Q: The target is a bacterial peroxiredoxin family protein: MDKKENKKQKATFICSRNTLDGVYPPLILAIQAIRAGAETAIFFTFDGIQAIKKGGIKKSKYFPPGLAGVIPGLPAIATRMMHRLADRRANVPPPSDLLEMCRYEGVKFYACKMTMDMMNIRKSDLVEGAEVIDAEGYIKMALKSDVSMFI

The starting design is a 92-residue minibinder: SNPFVREAARMSDDEVVQIFGSGLDLMRKIEANAELFEQPDAEDIRLFRNILRAFRQLRRRFRNTGNAEIRRLLREMVGIAERLVAFVEANN

Backbone model:
Amino acid sequence: MDKKENKKQKATFICSRNTLDGVYPPLILAIQAIRAGAETAIFFTFDGIQAIKKGGIKKSKYFPPGLAGVIPGLPAIATRMMHRLADRRANVPPPSDLLEMCRYEGVKFYACKMTMDMMNIRKSDLVEGAEVIDAEGYIKMALKSDVSMFI
Amino acid sequence: SNPFVREAARMSDDEVVQIFGSGLDLMRKIEANAELFEQPDAEDIRLFRNILRAFRQLRRRFRNTGNAEIRRLLREMVGIAERLVAFVEANN
């Protein structure tokens, strides 16, 4: 018998991309995990760190799959279409609203120390409540998680 | 001049066909969902006008190509872009 019955379940997610399709899955899944009663954290690393800079998630774009993304202007139109599809057909709020919902509901945001040093990002540049952690701190947390996903 | 137009002219025909084919597929999806833009803002209109301008520049650059598929792809992409601009301008 697993002894986890007396402990709150834990979920951790890595967000490594700043694209619209890179930020939506970890935010949506984290909201579901926190509402299911799990301790929930998102670790933002590499390009994903841009999503937790103040105002940064509003700049996330959808780059269409395949080669269409190299045609100037198409990613911007695709981004606007994706936002409207999410809103009108799936009732999914914009990523900035999802990020704030995650924070309000108690999802922990961790920024990668290495990425911050590489990109000259300060803790004061991050959204309210974001904390700085290194890869060792993250993996120790993830090893104790019931769910751990890299997105 | 548009840097992408110059770069496209340097690519092989196969590379160009793949890129424009993907662009056409996306433009078809956008047109099939044009109602999402039935209340366009100024940014929507600017973006659609910009893509139409870019596609017309590509059509001009490739007007003498011996590759009929490239001509077809550009004709269809321009056609869709023209219809989308007309749609968003009429709903502004």
């Amino acid at each position: 018998m697993d002894k986890k019955e007396n402990k709150k379940q834990k979920a951790t997610f890595i967000c490594s991309r700043n694209t619209l399709d890179g930020v939506y899955p970890p935010l949506i899944l984290a909201i579901q995990a926190i509402r299911a009663g799990a301790e929930t954290a998102i670790f933002f690393t590499f390009d994903g760190i841009q999503a937790i800079k103040k105002g940064g998630i509003k700049k996330s774009k959808y780059f269409p799959p395949g080669l269409a993304g190299v045609i100037p202007g198409l990613p911007a139109i695709a981004t606007r279409m994706m936002h409207r599809l999410a809103d009108r057909r799936a009732n999914v709020p914009p990523p900035s609203d999802l990020l704030e919902m995650c924070r309000y509901e108690g999802v922990k945001f961790y920024a990668c120390k290495m990425t911050m040093d590489m990109m000259n990002i300060r803790k004061s540049d991050l959204v309210e409540g974001a904390e700085v952690i290194d890869a060792e701190g993250y993996i120790k947390m993830a090893l104790k998680s019931d769910v751990s996903m890299f997105i | 001049s548009n840097p992408f137009v110059r770069e496209a002219a340097r690519m092989s025909d196969d590379e160009v066909v793949q890129i424009f084919g993907s662009g056409l597929d996306l433009m078809r999806k956008i047109e099939a969902n044009a109602e999402l833009f039935e209340q366009p803002d100024a940014e929507d209109i600017r973006l659609f006008r910009n893509i139409l301008r870019a596609f017309r520049q590509l059509r001009r650059r490739f007007r003498n190509t011996g590759n009929a598929e490239i001509r077809r792809l550009l004709r269809e992409m321009v056609g869709i872009a023209e219809r989308l601009v007309a749609f968003v301008e009429a709903n502004n």

Where do they meet?

A: The structures and binding effects discussed here are all computed, not measured. The target offers a greasy, largely looped stretch from Pro64 to Gly73, then a helix carrying hydrophobic residues and Arg80, Arg84, Arg88 and Arg89. The binder covers this site mainly with its second and third helices, meeting the arginines with acidic side chains. Each variant is built on and compared with the incumbent, the best design so far.

Q: Should Ile30Met + Leu36Trp be avoided?

A: Yes, predicted binding drops sharply. In the binder's second helix, Ile30 rests against the target's Ile77 and Met81, and Leu36 against its Arg84 and Leu85. The variant cannot be placed reliably on the target, so its contacts are unknown. Crowding is plausible, but neither mutation can be blamed alone. The starting design stays.

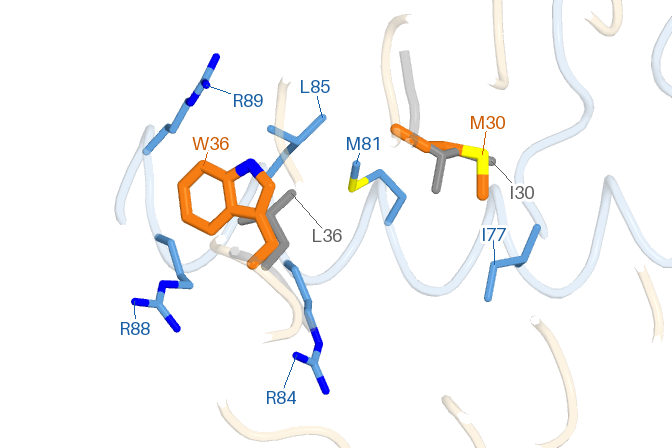
Ile30Met + Leu36Trp, with old side chains in gray, new ones in orange and target residues, including Ile77, Met81, Arg84 and Leu85, in blue. Each close-up shows one of several predicted models, with close polar atoms joined by dashes; some don't hold up in repeat predictions, and the text doesn't count them.

Q: Does Ser22Asp hurt binding?

A: No, it is predicted to help. Ser22, in the second helix, touches the target's Leu67 and Ala68. Aspartate keeps both, reaches Gly66 and hydrogen-bonds to the backbone of Leu67, which probably anchors the binder to that loop. The binder's Gln18 also settles against Leu67, while its Leu47 leaves target Arg80. This variant becomes the incumbent.

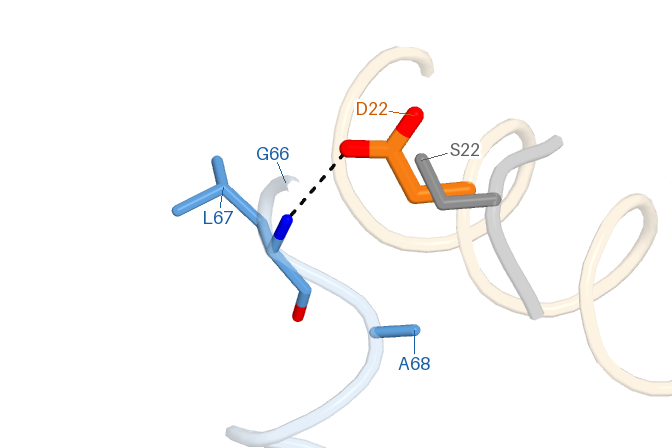
Ser22Asp beside the target's Gly66, Leu67 and Ala68.

Q: Any binding penalty from Leu26Tyr + Glu38Asp?

A: None; the prediction is a large bonus. Leu26, in the second helix, touches the target's Pro64, Ala68 and Leu74. Tyrosine gives up Ala68 but adds Tyr62, Pro65, Ala78 and Met81, bridging the target's loop and helix. In the binder's loop, Asp38 forms a salt bridge with target Arg88, which Glu38 only grazes in the incumbent. Both the broad ring and the charge pairing may contribute, and both mutations are carried forward.

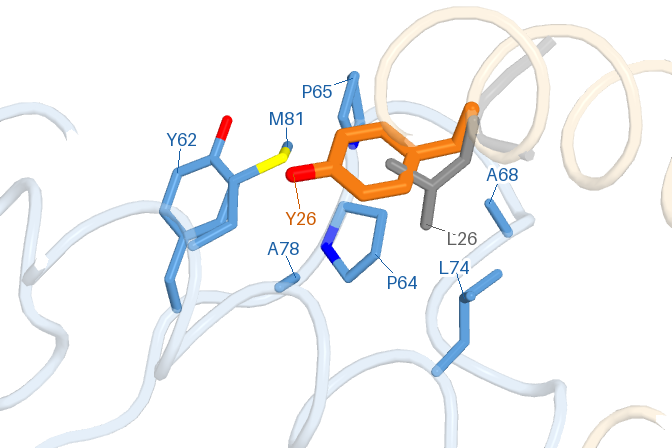
Leu26Tyr among target residues including Tyr62, Pro64, Pro65, Leu74, Ala78 and Met81.

Q: True or false: Arg60His makes this a weaker binder.

A: False; its computed binding barely shifts. Neither side chain at this third-helix position makes lasting contact with the target. The incumbent keeps Arg60.

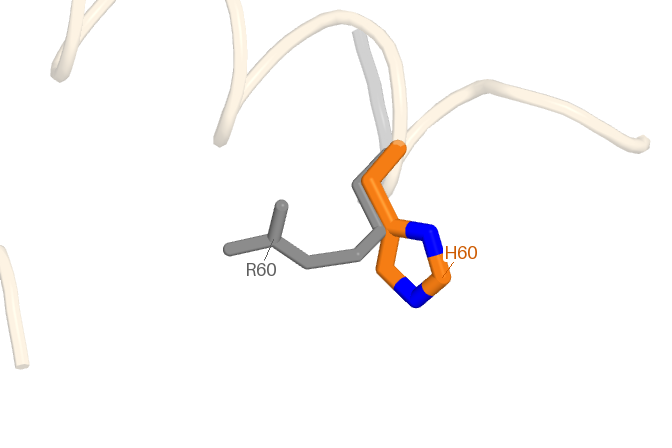
Arg60His, with no target residue near enough to be drawn.

Q: Summarise the binding consequence of Gly23Leu + Leu36Phe.

A: Greatly reduced predicted binding. Both sit in the second helix. Gly23 hardly reaches the target, whereas leucine presses on its Leu67, Val70 and Ile71. Phe36 trades target Met81 for Arg89 and adds a backbone hydrogen bond to Arg84. Meanwhile, binder Phe4 loses target Ile71 and Pro72, and binder Gln18 loses Leu67. The added bulk may disturb the fit, though either mutation could be responsible. Neither is kept.

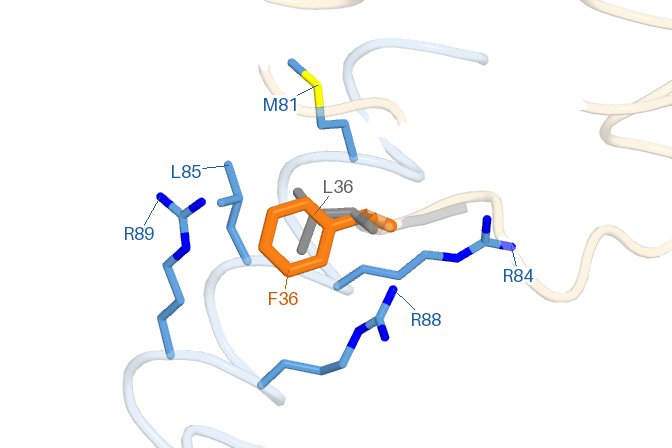
Leu36Phe with the target's Met81, Arg84, Leu85, Arg88 and Arg89.

Q: After Leu36Ile, how well does the design bind?

A: About as well as before, by prediction. Like leucine, isoleucine lies against the target's Met81, Arg84 and Leu85, and it makes backbone hydrogen bonds to Arg84 and Arg88. An aliphatic side chain of the same size seems to serve equally well. Leu36 stays.

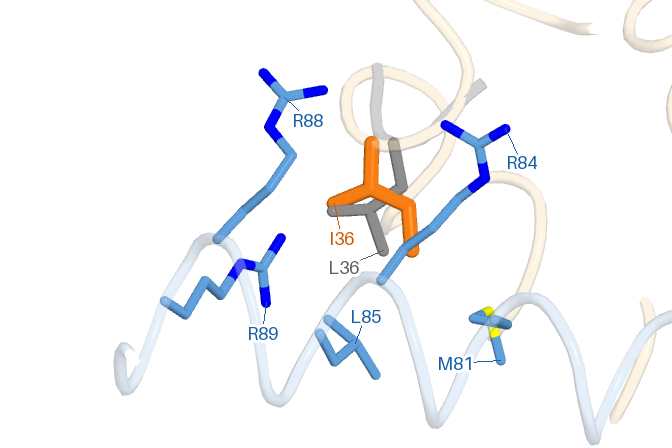
Leu36Ile with the target's Met81, Arg84, Leu85, Arg88 and Arg89.

Q: Should Gln18Ala be avoided?

A: Not necessarily; it is modelled as neutral. Shortening this second-helix side chain nearly removes its contact with target Leu67, and binder Asp22 slips off target Gly66. Those contacts apparently matter little. The incumbent is unchanged.

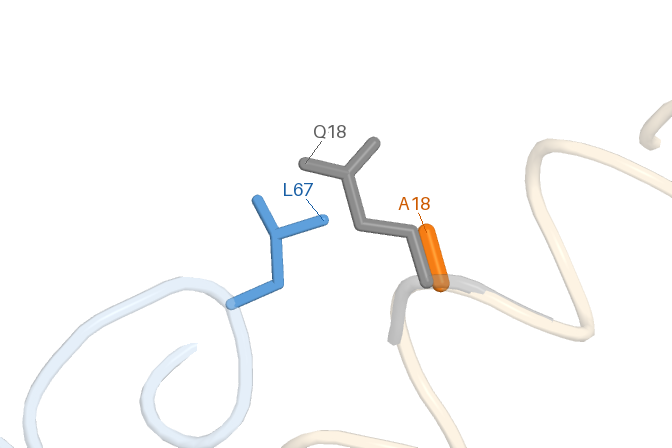
Gln18Ala next to the target's Leu67.

Q: Does Gln39Glu hurt binding?

A: No, predicted binding is essentially unchanged. Gln39, in the binder's loop, only brushes target Arg88. Glutamate has a suitable charge for the target's Arg84 and Arg88, but merely skims them without forming a salt bridge. It is not adopted.

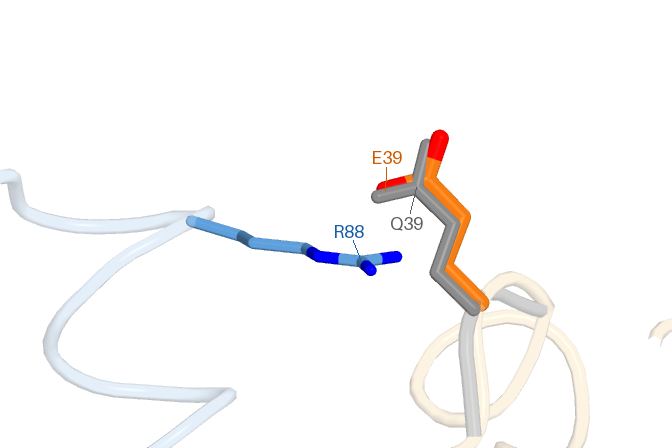
Gln39Glu near the target's Arg88.

Q: Any binding penalty from Ile19Tyr + Glu35Gln?

A: None is predicted, and no bonus either. In the second helix, Tyr19 covers the same target residues as isoleucine: Leu67, Val70 and Ile71. Gln35 retains a backbone hydrogen bond to target Arg88 but, being uncharged, loses the salt bridge with Arg89. This pair alone cannot distinguish two harmless mutations from two that cancel. The incumbent stands.

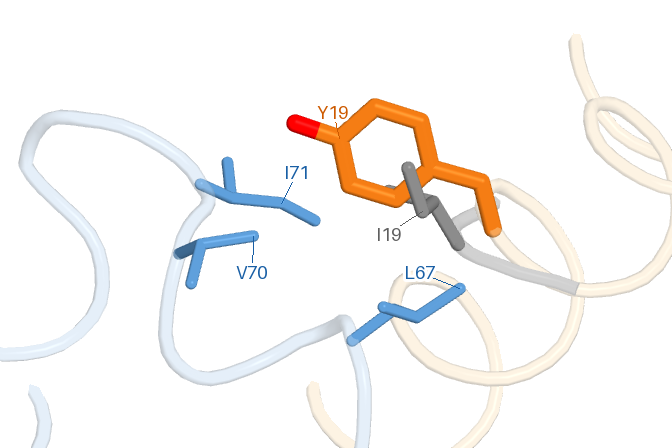
Ile19Tyr against the target's Leu67, Val70 and Ile71.

Q: True or false: Glu35Asp weakens binding.

A: False; modelled binding hardly moves. The shorter acid preserves both the salt bridge with target Arg89 and the backbone hydrogen bond to Arg88, which probably explains the tie. Glu35 remains.

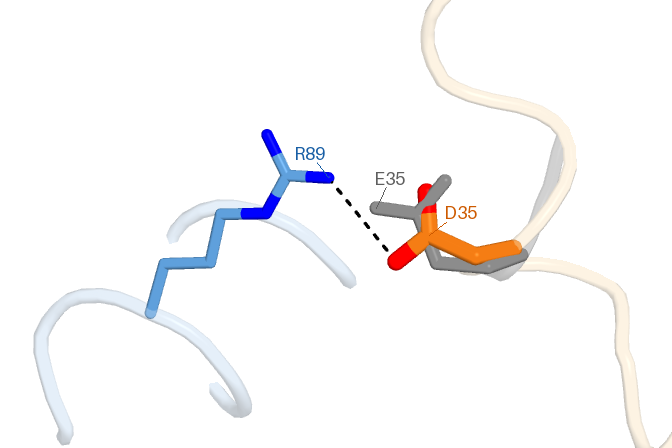
Glu35Asp beside the target's Arg89.

Q: Summarise what Phe4Leu + Tyr26Gln does to binding.

A: Reduced binding is expected. In the first helix, Leu4 holds the target's Ile71 and Pro72 but loses Val70. Gln26 retains only target Pro64 and Leu74, surrendering Tyr62, Pro65, Ala78 and Met81. Replacing two aromatic rings with smaller side chains probably leaves hydrophobic surface uncovered, though the cost cannot be divided between them. Both rings stay.

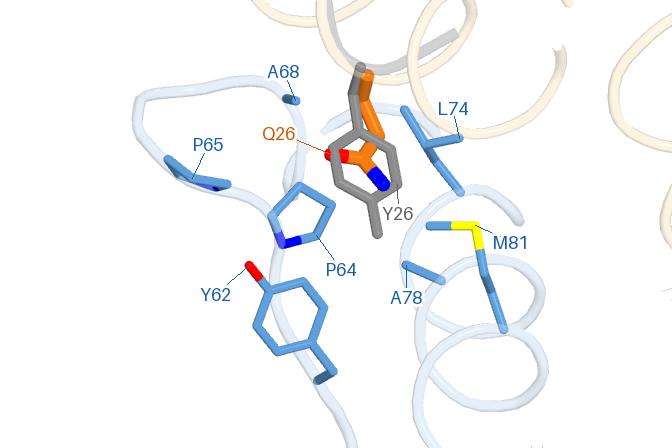
Tyr26Gln among target residues including Tyr62, Pro64, Pro65, Leu74, Ala78 and Met81.

Q: After Phe37Pro, how well does the design bind?

A: Far less well, according to the prediction. Phe37, at the end of the second helix, lies across the target's Arg80, Met81 and Arg84; proline reaches only Arg84. Binder Tyr26 also loses target Met81, and binder Ile30 loses target Ile77. Besides removing the aromatic surface, proline lacks a backbone amide hydrogen and may distort the helix. Phe37 is retained.

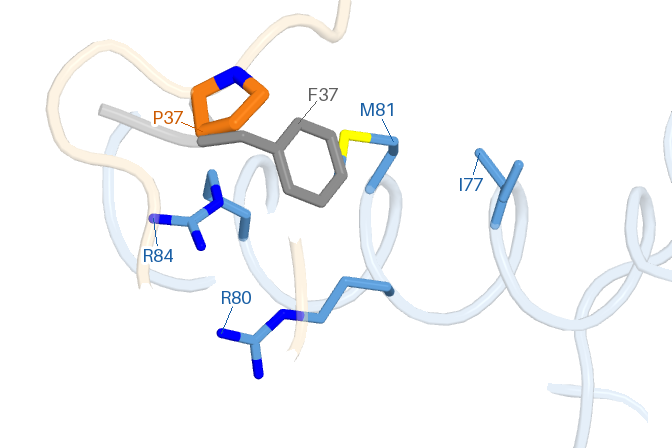
Phe37Pro with the target's Ile77, Arg80, Met81 and Arg84.

Q: Should Ile19Tyr on its own be avoided?

A: Not necessarily; its predicted effect is neutral. Tyrosine again takes over isoleucine's contacts with the target's Leu67, Val70 and Ile71. Since the result is similar with or without Glu35Gln, the Glu35 salt bridge also looks dispensable. The incumbent keeps Ile19.

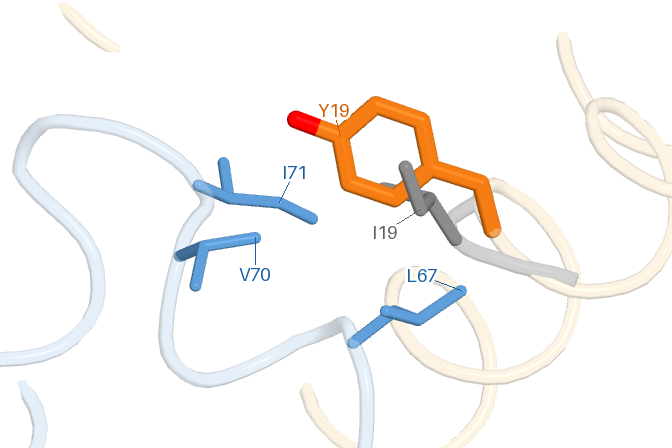
Ile19Tyr alone, beside the target's Leu67, Val70 and Ile71.

Q: Does Gln39Tyr + Leu47Phe hurt binding?

A: Yes, it is predicted to hurt. Tyr39 stays on the fringe, grazing the target's Arg84 and Arg88. In the third helix, Phe47 keeps leucine's contacts with target Ala76 and Ile77 and adds Arg80. Binder Phe4 loses target Ile71, but other contacts form, so the contacts do not readily explain the decline. Neither mutation is kept.

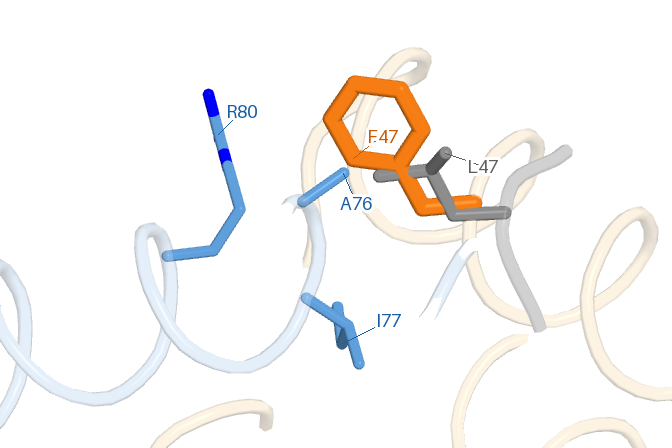
Leu47Phe against the target's Ala76, Ile77 and Arg80.

Q: Any binding penalty from Asp41Glu + Glu43Asp?

A: None is computed, nor any gain. In the binder's loop, Glu41 maintains aspartate's salt bridge with target Arg80. In the third helix, the shorter Asp43 almost loses touch with that same arginine, apparently at little cost. The incumbent holds.

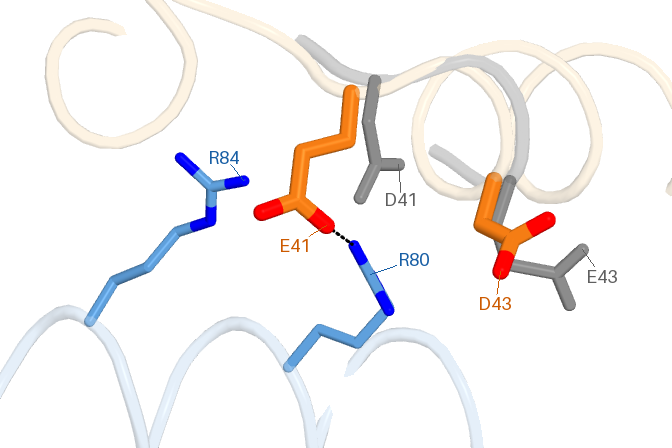
Asp41Glu + Glu43Asp near the target's Arg80 and Arg84.

Q: Which design is best overall?

A: The one carrying Ser22Asp + Leu26Tyr + Glu38Asp, with a confidently modelled interface and far better predicted binding than the start: SNPFVREAARMSDDEVVQIFGDGLDYMRKIEANAELFDQPDAEDIRLFRNILRAFRQLRRRFRNTGNAEIRRLLREMVGIAERLVAFVEANN

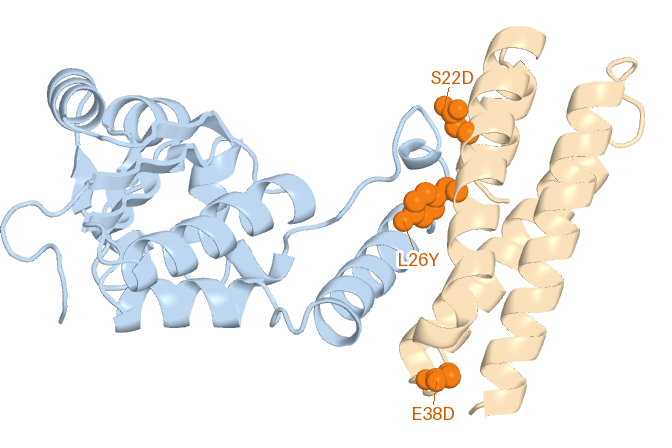
The whole final complex, with the target in pale blue, the binder in pale orange and the side chains that differ from the start as orange spheres.

Q: What does this target want from a binder?

A: The predictions favor a close-fitting hydrophobic face with acids at its edges. At binder position 22, they favor aspartate, which hydrogen-bonds to the target's loop backbone. They also favor, as a pair, a tyrosine at 26 spanning the target's loop and helix and an aspartate at 38 meeting its Arg88. The best design retains aromatic Phe4 and Phe37, aliphatic Ile30, Leu36 and Leu47, and acids at 41 and 44 facing the target's arginines.

Binder positions 18, 19, 35, 41, 43 and 60 tolerate the substitutions tried, as 36 tolerates isoleucine and 39 glutamate. The predictions argue against proline at 37 and against shrinking 4 and 26 together. They also disfavor the larger or longer side chains tried at 30 with 36, 23 with 36, and 39 with 47, although those warnings apply to the pairs rather than to any single mutation.